Biochemist: The target is a DUF2513 domain-containing protein from Latilactobacillus, possibly a single domain of it, and the binder is a nanobody, numbered sequentially along its chain.

Target: MKLNHDCVRDVLLEIESFPLRDFPLQLADLKKTPDQYSLEDTVYSLQQLMDAGYITGTCKMDFAGNYMLIIRTITWEGNKFLDNIRNPKIWSETTTTVAKKVGNASLNILSSVASKLITSSLGL

Starting nanobody: QVQLVESGGGSVQAGGSLRLSCAASGNTSSIDIIGWFRQAPGKEREGVAALDTDEDYAYYADSVKGRFTVSLDNAKNTVYLQMNSLKPEDTALYYCAAIPRGTNIDVGNESTYVYWGQGTQVTVSA

Structure prediction before any mutation:
């Protein structure tokens, strides 16, 4: 399964849009990302965000192949990642730069490239 | 190390009830899922029910939904399978099995279960 980085960004933004009292979220609470990218891309993105330590939660598949997925929090590292990639212009430049120079990169490297573009735009 | 011991099997007439027990011992805090599998003579082993011990959420195969219920007694480290409205096709050797903690778990995939009991026989007569 190939990771869709735009889906990763957009599902994390959707999670952030919920007020604290709505947590923990279930997969069914996410309305936007599965509609735009598919259920499979959304679930895979959530699994990768959990593995990266950017969100906490669990993902379990039942006897019928349905996902039982719970999202508890966005972590400190997840918020740092999100703040680096939030701006659409920075994100577009980040993904274009990575695709052009190396073809693909990990979420951690994408975050670092975005951070560097941000600091450059600020004259730092 | 986790050890699982099933009990409560036996013979019952169709329409009857039985309760199976799965007593867990050892490093039980490392366990996320405790599940039940069954194997009828000449058939492959199949998943029946499972319990997510952290979320207190139960999973059921379609063939047993509404008839079987899983529950946990944390004080005894014991998972129960309450089997109601039993049918002759429920006749099988029933196994308790467990999955260690993980982020991405396929509850229905037998190969993800690390710990297994020896089984307890359930026989349902017409």
């Amino acid at each position: 399964m190939k990771l869709n980085h735009d889906c990763v960004r957009d599902v994390l933004l959707e999670i952030e849009s919920f007020p604290l009292r709505d947590f923990p979220l279930q997969l069914a609470d996410l309305k936007k990302t599965p509609d735009q990218y598919s259920l499979e891309d959304t679930v895979y993105s959530l699994q990768q965000l959990m593995d990266a330590g950017y969100i906490t939660g669990t993902c379990k598949m039942d006897f019928a192949g349905n996902y039982m997925l719970i999202i508890r929090t966005i972590t400190w590292e997840g918020n740092k990642f999100l703040d680096n990639i939030r701006n659409p212009k920075i994100w577009s430049e980040t993904t274009t730069t990575v695709a052009k120079k190396v073809g693909n990169a990990s979420l951690n490297i994408l975050s670092s490239v975005a951070s560097k573009l941000i600091t450059s735009s600020l004259g730092l | 190390q986790v050890q699982l011991v099933e009990s409560g099997g036996g013979s019952v007439q169709a329409g009857g009830s039985l309760r199976l027990s799965c007593a867990a011992s050892g490093n039980t805090s490392s366990i996320d899922i405790i599940g039940w599998f069954r194997q009828a003579p000449g058939k492959e082993r199949e998943g029946v029910a499972a319990l997510d011990t952290d979320e207190d959420y139960a999973y059921y195969a379609d063939s047993v939904k509404g008839r079987f219920t899983v529950s946990l007694d944390n004080a005894k480290n014991t998972v129960y399978l309450q089997m109601n409205s039993l049918k002759p096709e429920d006749t099988a050797l029933y196994y308790c099995a467990a999955i260690p903690r993980g982020t991405n778990i396929d509850v229905g995939n037998e190969s993800t279960y690390v710990y297994w009991g020896q089984g307890t026989q359930v026989t349902v007569s017409a």

How does the nanobody sit?

Structural biologist: All structures and binding effects here are computed, not measured. CDR3 runs along a target strand, with binder Thr103, Ile105 and Val107 making backbone hydrogen bonds to target Cys59 and Met61. Binder Asn104 rests on the target's helical Gln47, and Asp106 on Met61. Target Lys60 forms salt bridges with binder Asp32 and Asp52 and packs against Ile33. In CDR2, Ala50 and Tyr59 meet target Phe63, Tyr57 and Tyr59 cover target Met68, and Glu55 pairs with target Arg72. This design is our initial reference.

Biochemist: What do Glu55Asp and Asp106Val do to the nanobody?

Structural biologist: They are expected to reduce affinity. The shorter Asp55 may not reach target Arg72, and valine removes a charge beside target Met61, but the mutant has no reliable placement in which to check either idea.

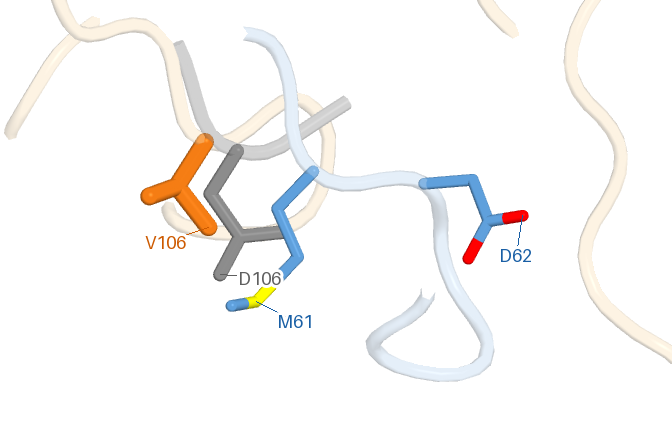
Asp106Val near target Met61 and Asp62, with the old side chain gray, the new one orange and target residues blue. The close-ups each come from a single predicted structure, whose polar contacts are dashed; the discussion ignores those that don't recur across predictions.

Biochemist: How about Asn104His with Val107Leu?

Structural biologist: Predicted affinity is essentially unchanged, so the reference stays. His104 keeps the contact with target Gln47 and adds Cys59. Leu107 retains its backbone bond and its packing on target Phe63, and also leans on Met61. The extra contact brings no evident benefit.

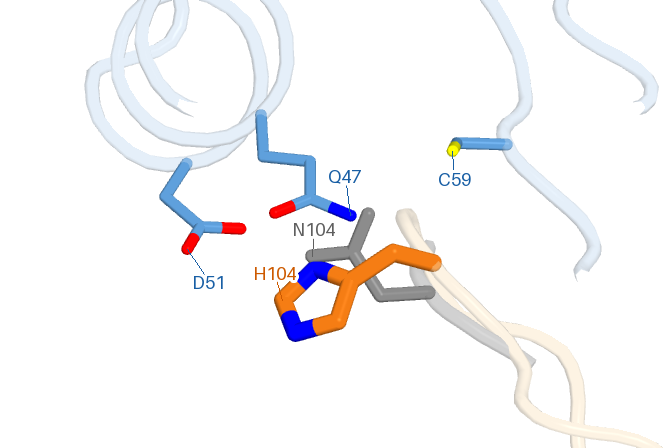
Asn104His beside target Gln47, Asp51 and Cys59.

Biochemist: And those two together with Thr28Ile and Ile105Pro?

Structural biologist: That is expected to enhance affinity greatly, and all four changes enter the reference. His104 now hydrogen-bonds to target Asp51 and the Gln47 backbone, while packing on Met50 and Cys59. Pro105 still lies against target Lys60 and bonds to the Met61 backbone, but has no amide hydrogen for Cys59. Binder Thr103 also loses its bond, Asp32 its salt bridge and Tyr57 its packing. Proline may shape the loop to seat the histidine, though Ile28, which makes no steady contact in CDR1, could contribute.

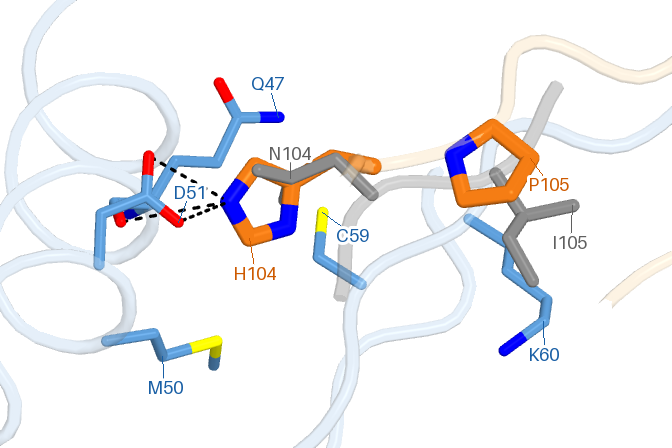
Asn104His and Ile105Pro with target Gln47, Met50, Asp51, Cys59 and Lys60.

Biochemist: From there, what about Ile28Thr, His104Phe, Pro105Ile and Asp106Val?

Structural biologist: Expect a large reduction in affinity. Phe104 packs on target Gln47, Cys59, Met61 and Tyr67, but its ring cannot supply histidine's hydrogen bonds, which may be the cost. Ile105 and Val106 keep their predecessors' contacts, and Thr28 stays clear of the target. The returning contacts of binder Asp32 and Tyr57 do not compensate.

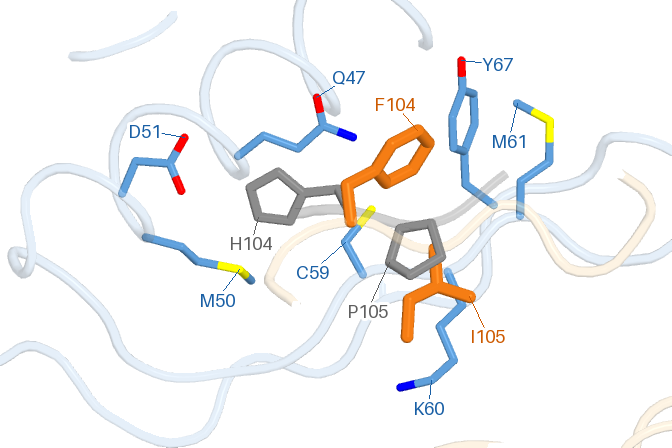
His104Phe and Pro105Ile amid target Gln47, Met50, Asp51, Lys60 and Tyr67.

Biochemist: What happens with Ile33Phe and Tyr59Arg?

Structural biologist: Affinity is expected to fall sharply, and no dependable complex emerges. Binder Ile33 packs on target Lys60, where a larger ring may not fit. Arginine replaces the aromatic surface that binder Tyr59 offers target Asp62 and Phe63, and brings positive charge near Lys60.

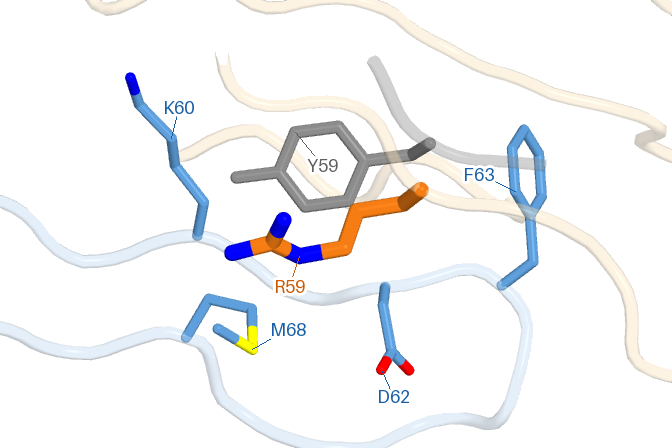
Tyr59Arg near target Lys60, Asp62, Phe63 and Met68.

Biochemist: And Pro105Arg with Leu107Thr?

Structural biologist: These too are expected to reduce affinity greatly, leaving the binding position uncertain. Arginine would put a flexible cation against target Lys60, while threonine would offer target Phe63 less hydrophobic surface than leucine does.

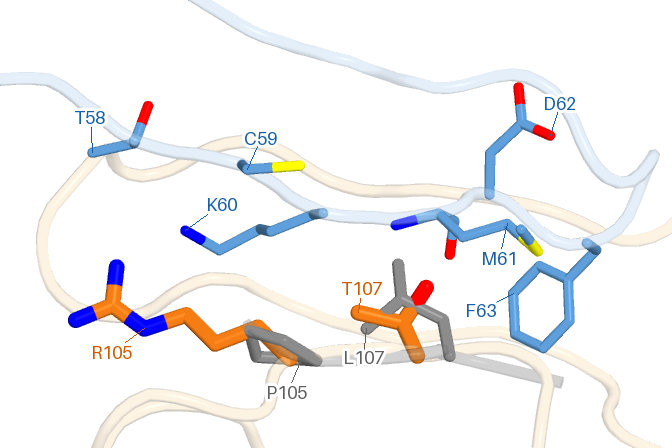
Pro105Arg and Leu107Thr, overlaid on the reference pose, along target Thr58 to Phe63.

Biochemist: Suppose we combine Asp32Ser, Pro100Leu, His104Phe and Pro105Ile?

Structural biologist: The combination is expected to reduce affinity. Ile105 restores the backbone bond to target Cys59, but Phe104 again trades hydrogen bonds at the helix for packing toward target Met61 and Tyr67. Binder Asp32 only grazes target Lys60 in the reference, and neither Ser32 nor Leu100 makes steady contact.

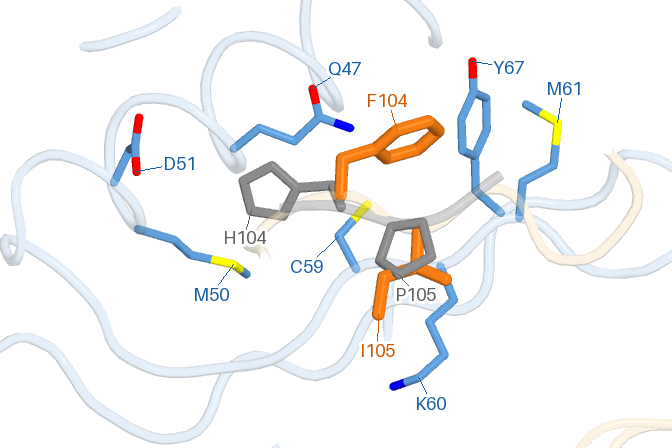
His104Phe and Pro105Ile with target Gln47, Asp51, Cys59, Met61 and Tyr67.

Biochemist: What about just Asp32Ser and His104Phe?

Structural biologist: Reduced affinity is again expected, even with Pro105 present. Phe104 spreads over target Val43, Gln47, Cys59, Lys60, Met61 and Tyr67. Binder Glu55 switches from target Arg72 to Lys60, and Ile33 loses its packing. Broad hydrophobic contact seems a poor substitute for histidine's polar bonds, although the serine's share is unresolved.

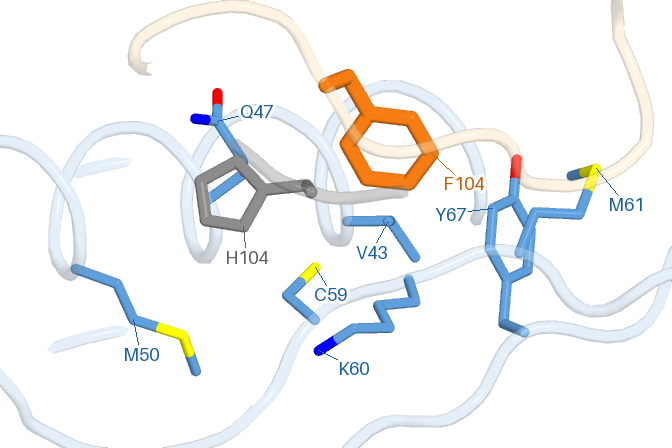
His104Phe among target Val43, Gln47, Met50, Cys59, Met61 and Tyr67.

Biochemist: How does a mutant with Tyr59Val, His104Ser, Pro105Tyr and Leu107Val fare?

Structural biologist: A steep reduction in affinity is expected, with no trustworthy pose. Both valines shrink side chains that cover target Phe63, serine is probably too short to bridge target Gln47 and Asp51, and tyrosine adds bulk by Lys60. Any of these could be responsible.

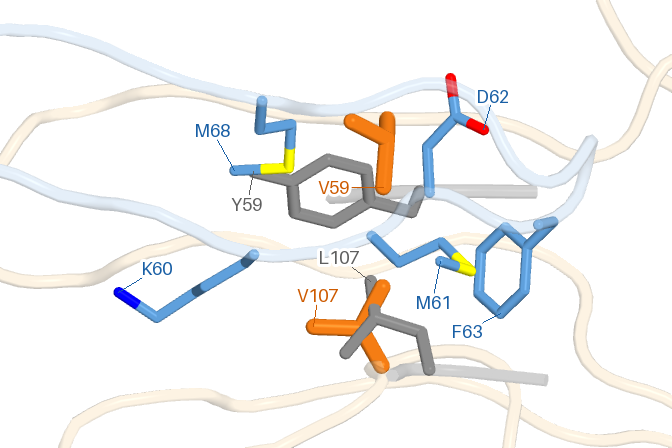
Tyr59Val and Leu107Val around target Lys60 to Phe63 and Met68.

Biochemist: And Asp32Ser paired with Gly102Lys?

Structural biologist: That pair is expected to reduce affinity. Neither new residue holds a target contact, yet binder Tyr59 stops packing on target Asp62, and His104 on Asp51. Replacing glycine might distort CDR3, or the added net positive charge might disfavor target Lys60.

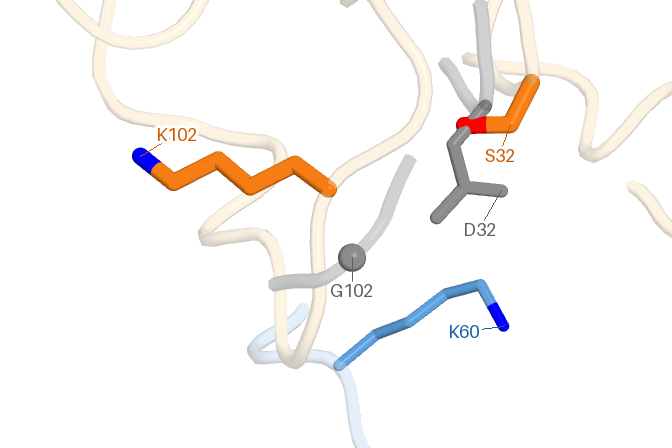
Asp32Ser and Gly102Lys with target Lys60.

Biochemist: What about Ala50Trp, Tyr59Ala, Pro105Val and Gly108Asn?

Structural biologist: They are expected to reduce affinity severely, and the nanobody cannot be placed with confidence. Binder Ala50 and Gly108 are small residues next to target Phe63, so enlarging them may crowd it. Meanwhile, alanine removes the tyrosine ring against it, and valine relaxes proline's constraint on the loop.

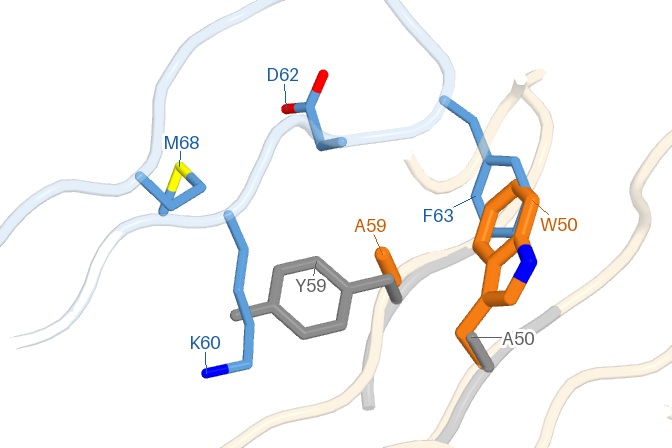
Tyr59Ala and Ala50Trp, superposed on the reference pose, near target Lys60, Asp62, Phe63 and Met68.

Biochemist: What do Glu55Asp and Asp106Val do on the present reference?

Structural biologist: Here they are expected to enhance affinity, and both are carried forward. Asp55 gives up the salt bridge to target Arg72, while Val106 packs on target Met61 as aspartate did. A nonpolar strand former plausibly suits that methionine, but the same pair scores poorly on the starting design, so any benefit seems to depend on the remodelled loop.

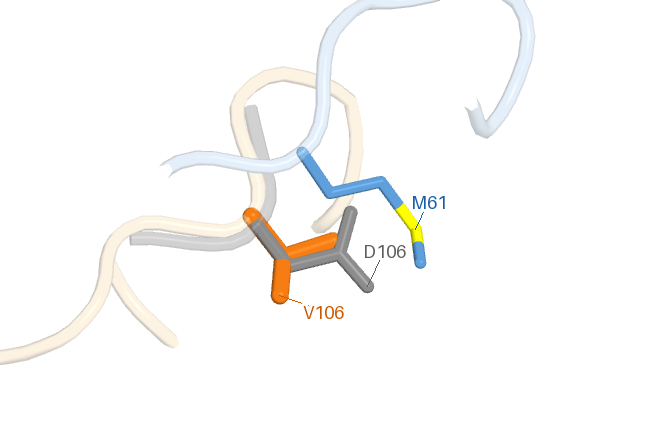
Asp106Val against target Met61.

Biochemist: How about Leu107Phe with Gly108Ala?

Structural biologist: Much lower affinity is expected, with no convincing complex. Binder Leu107 bonds to the backbone of target Met61 and fits against Asp62 and Phe63. A rigid ring there, or a methyl added at neighboring Gly108, may exceed the available space.

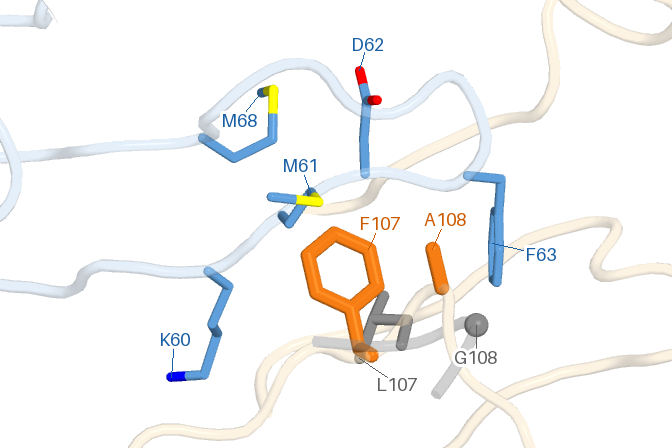
Leu107Phe and Gly108Ala beside target Lys60 to Phe63 and Met68.

Biochemist: And His104Phe, Pro105Ile, Asn109Asp and Val114Ala?

Structural biologist: This mutant is expected to reduce affinity greatly, and its placement is unreliable. Binder Asn109 and Val114 have no steady target contacts, so suspicion falls on losing His104's hydrogen bonds and Pro105's rigidity, though indirect effects remain possible.

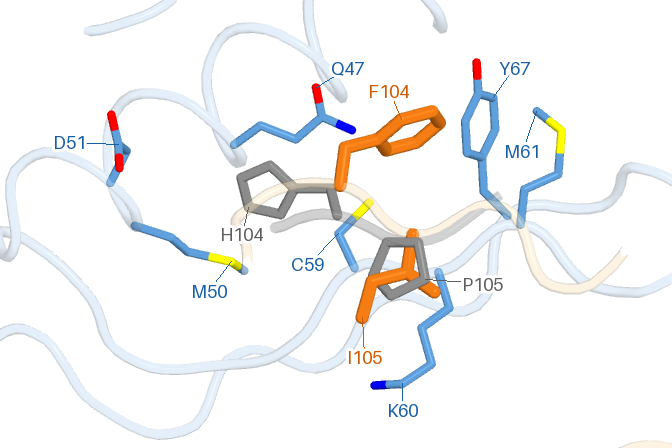
His104Phe and Pro105Ile near target Gln47, Met50, Asp51 and Cys59 to Met61.

Biochemist: What if we make Tyr59Leu and Pro105Leu?

Structural biologist: We should expect far weaker affinity, again without a settled pose. Binder Tyr59 now spans target Lys60, Asp62 and Phe63, and leucine probably cannot replace that broad, flat surface. Leu105 would also free the backbone that proline restrains.

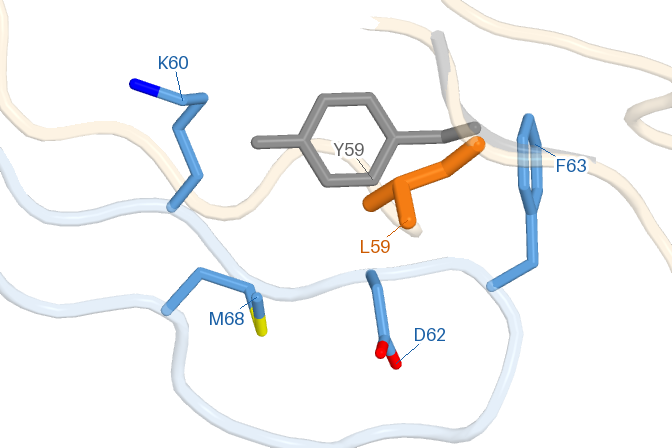
Tyr59Leu, laid onto the reference pose, with target Lys60, Asp62, Phe63 and Met68.

Biochemist: And His104Phe with Pro105Ile, by themselves?

Structural biologist: They suffice for a large expected reduction in affinity. Phe104 packs on target Gln47, Cys59 and Tyr67, but leaves Met50 and Asp51 and forms no hydrogen bonds. Ile105 regains the backbone bond to target Cys59, to no avail. This supports the histidine and proline as a pair without separating their roles.

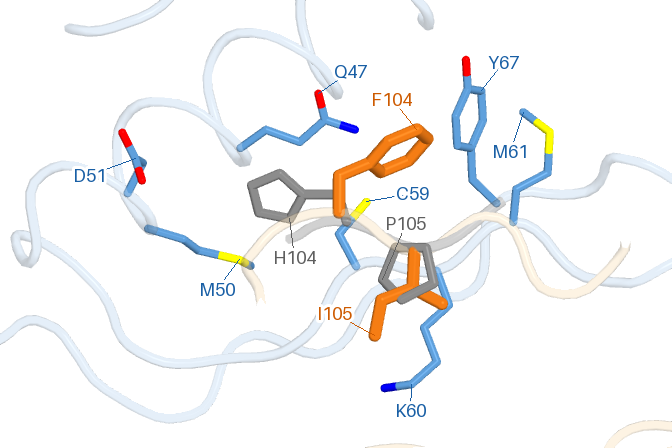
His104Phe and Pro105Ile facing target Gln47, Met50, Asp51, Cys59 and Tyr67.

Biochemist: What about Asp52Ser and Leu107Trp?

Structural biologist: Affinity is expected to drop steeply, with no credible binding geometry. Serine cannot keep binder Asp52's salt bridge to target Lys60, and tryptophan may be too large for leucine's place beside target Phe63.

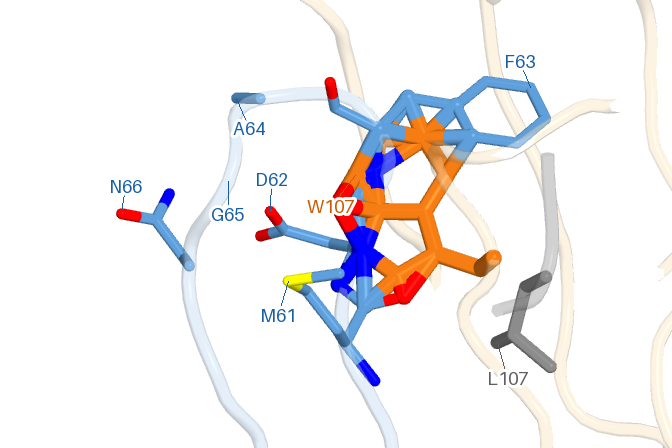
Leu107Trp alongside target Met61 to Asn66.

Biochemist: And Ser29Gly with Thr112Tyr?

Structural biologist: These are expected to enhance affinity, and both join the reference. Neither position, in CDR1 and CDR3 respectively, steadily touches the target before or after. Binder Tyr57 regains target Met68 and His104 regains target Cys59, perhaps through subtle loop shifts, but the contacts do not really explain the gain.

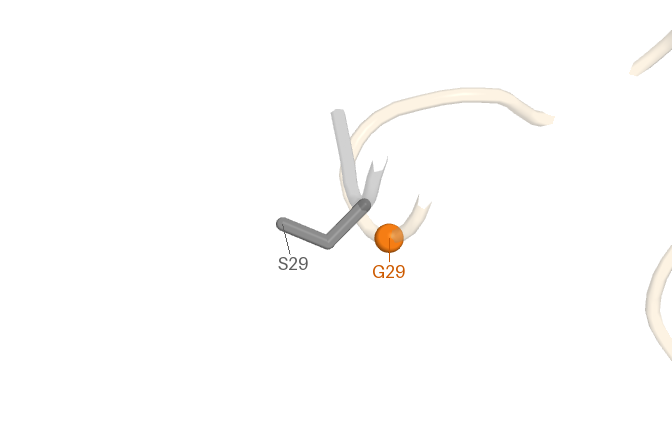
Ser29Gly, with no target residue close enough to be drawn.

Biochemist: Which design comes out best overall?

Structural biologist: That one, with a confidently modelled interface and much higher predicted affinity than the start. It carries Thr28Ile, Ser29Gly, Glu55Asp, Asn104His, Ile105Pro, Asp106Val, Val107Leu and Thr112Tyr.

Final nanobody: QVQLVESGGGSVQAGGSLRLSCAASGNIGSIDIIGWFRQAPGKEREGVAALDTDDDYAYYADSVKGRFTVSLDNAKNTVYLQMNSLKPEDTALYYCAAIPRGTHPVLGNESYYVYWGQGTQVTVSA

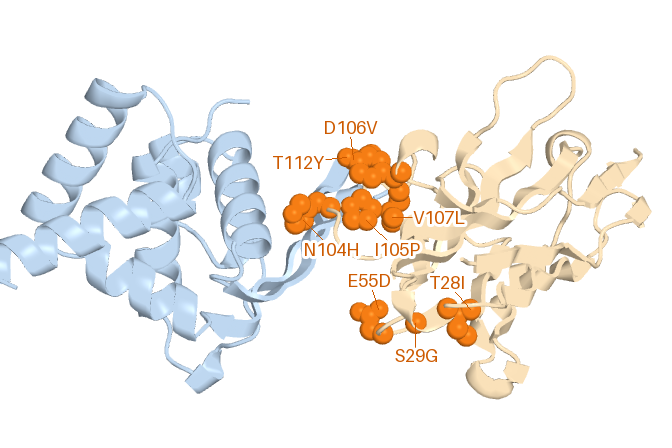
The whole final complex, with the target pale blue, the binder pale orange and side chains that differ from the start as orange spheres.

Biochemist: So what does this target want from a binder?

Structural biologist: The predictions favor a CDR3 whose backbone bonds to target Met61 through positions 105 and 107. They favor histidine at 104, hydrogen-bonding to target Asp51, together with proline at 105, then valine at 106 on target Met61 and leucine at 107 on target Phe63. Around that loop, the best design keeps Asp52 and Ile33 against target Lys60, a small Ala50 by Phe63, and Tyr57 and Tyr59 over Met68. The salt bridge to target Arg72 appears dispensable in this setting.

The predictions disfavor phenylalanine at binder 104, large rings at 107, replacing Pro105 or Tyr59, crowding target Phe63 and adding positive charge near target Lys60. Since every mutant combines changes, these preferences are inferences that hold best in the combinations modelled.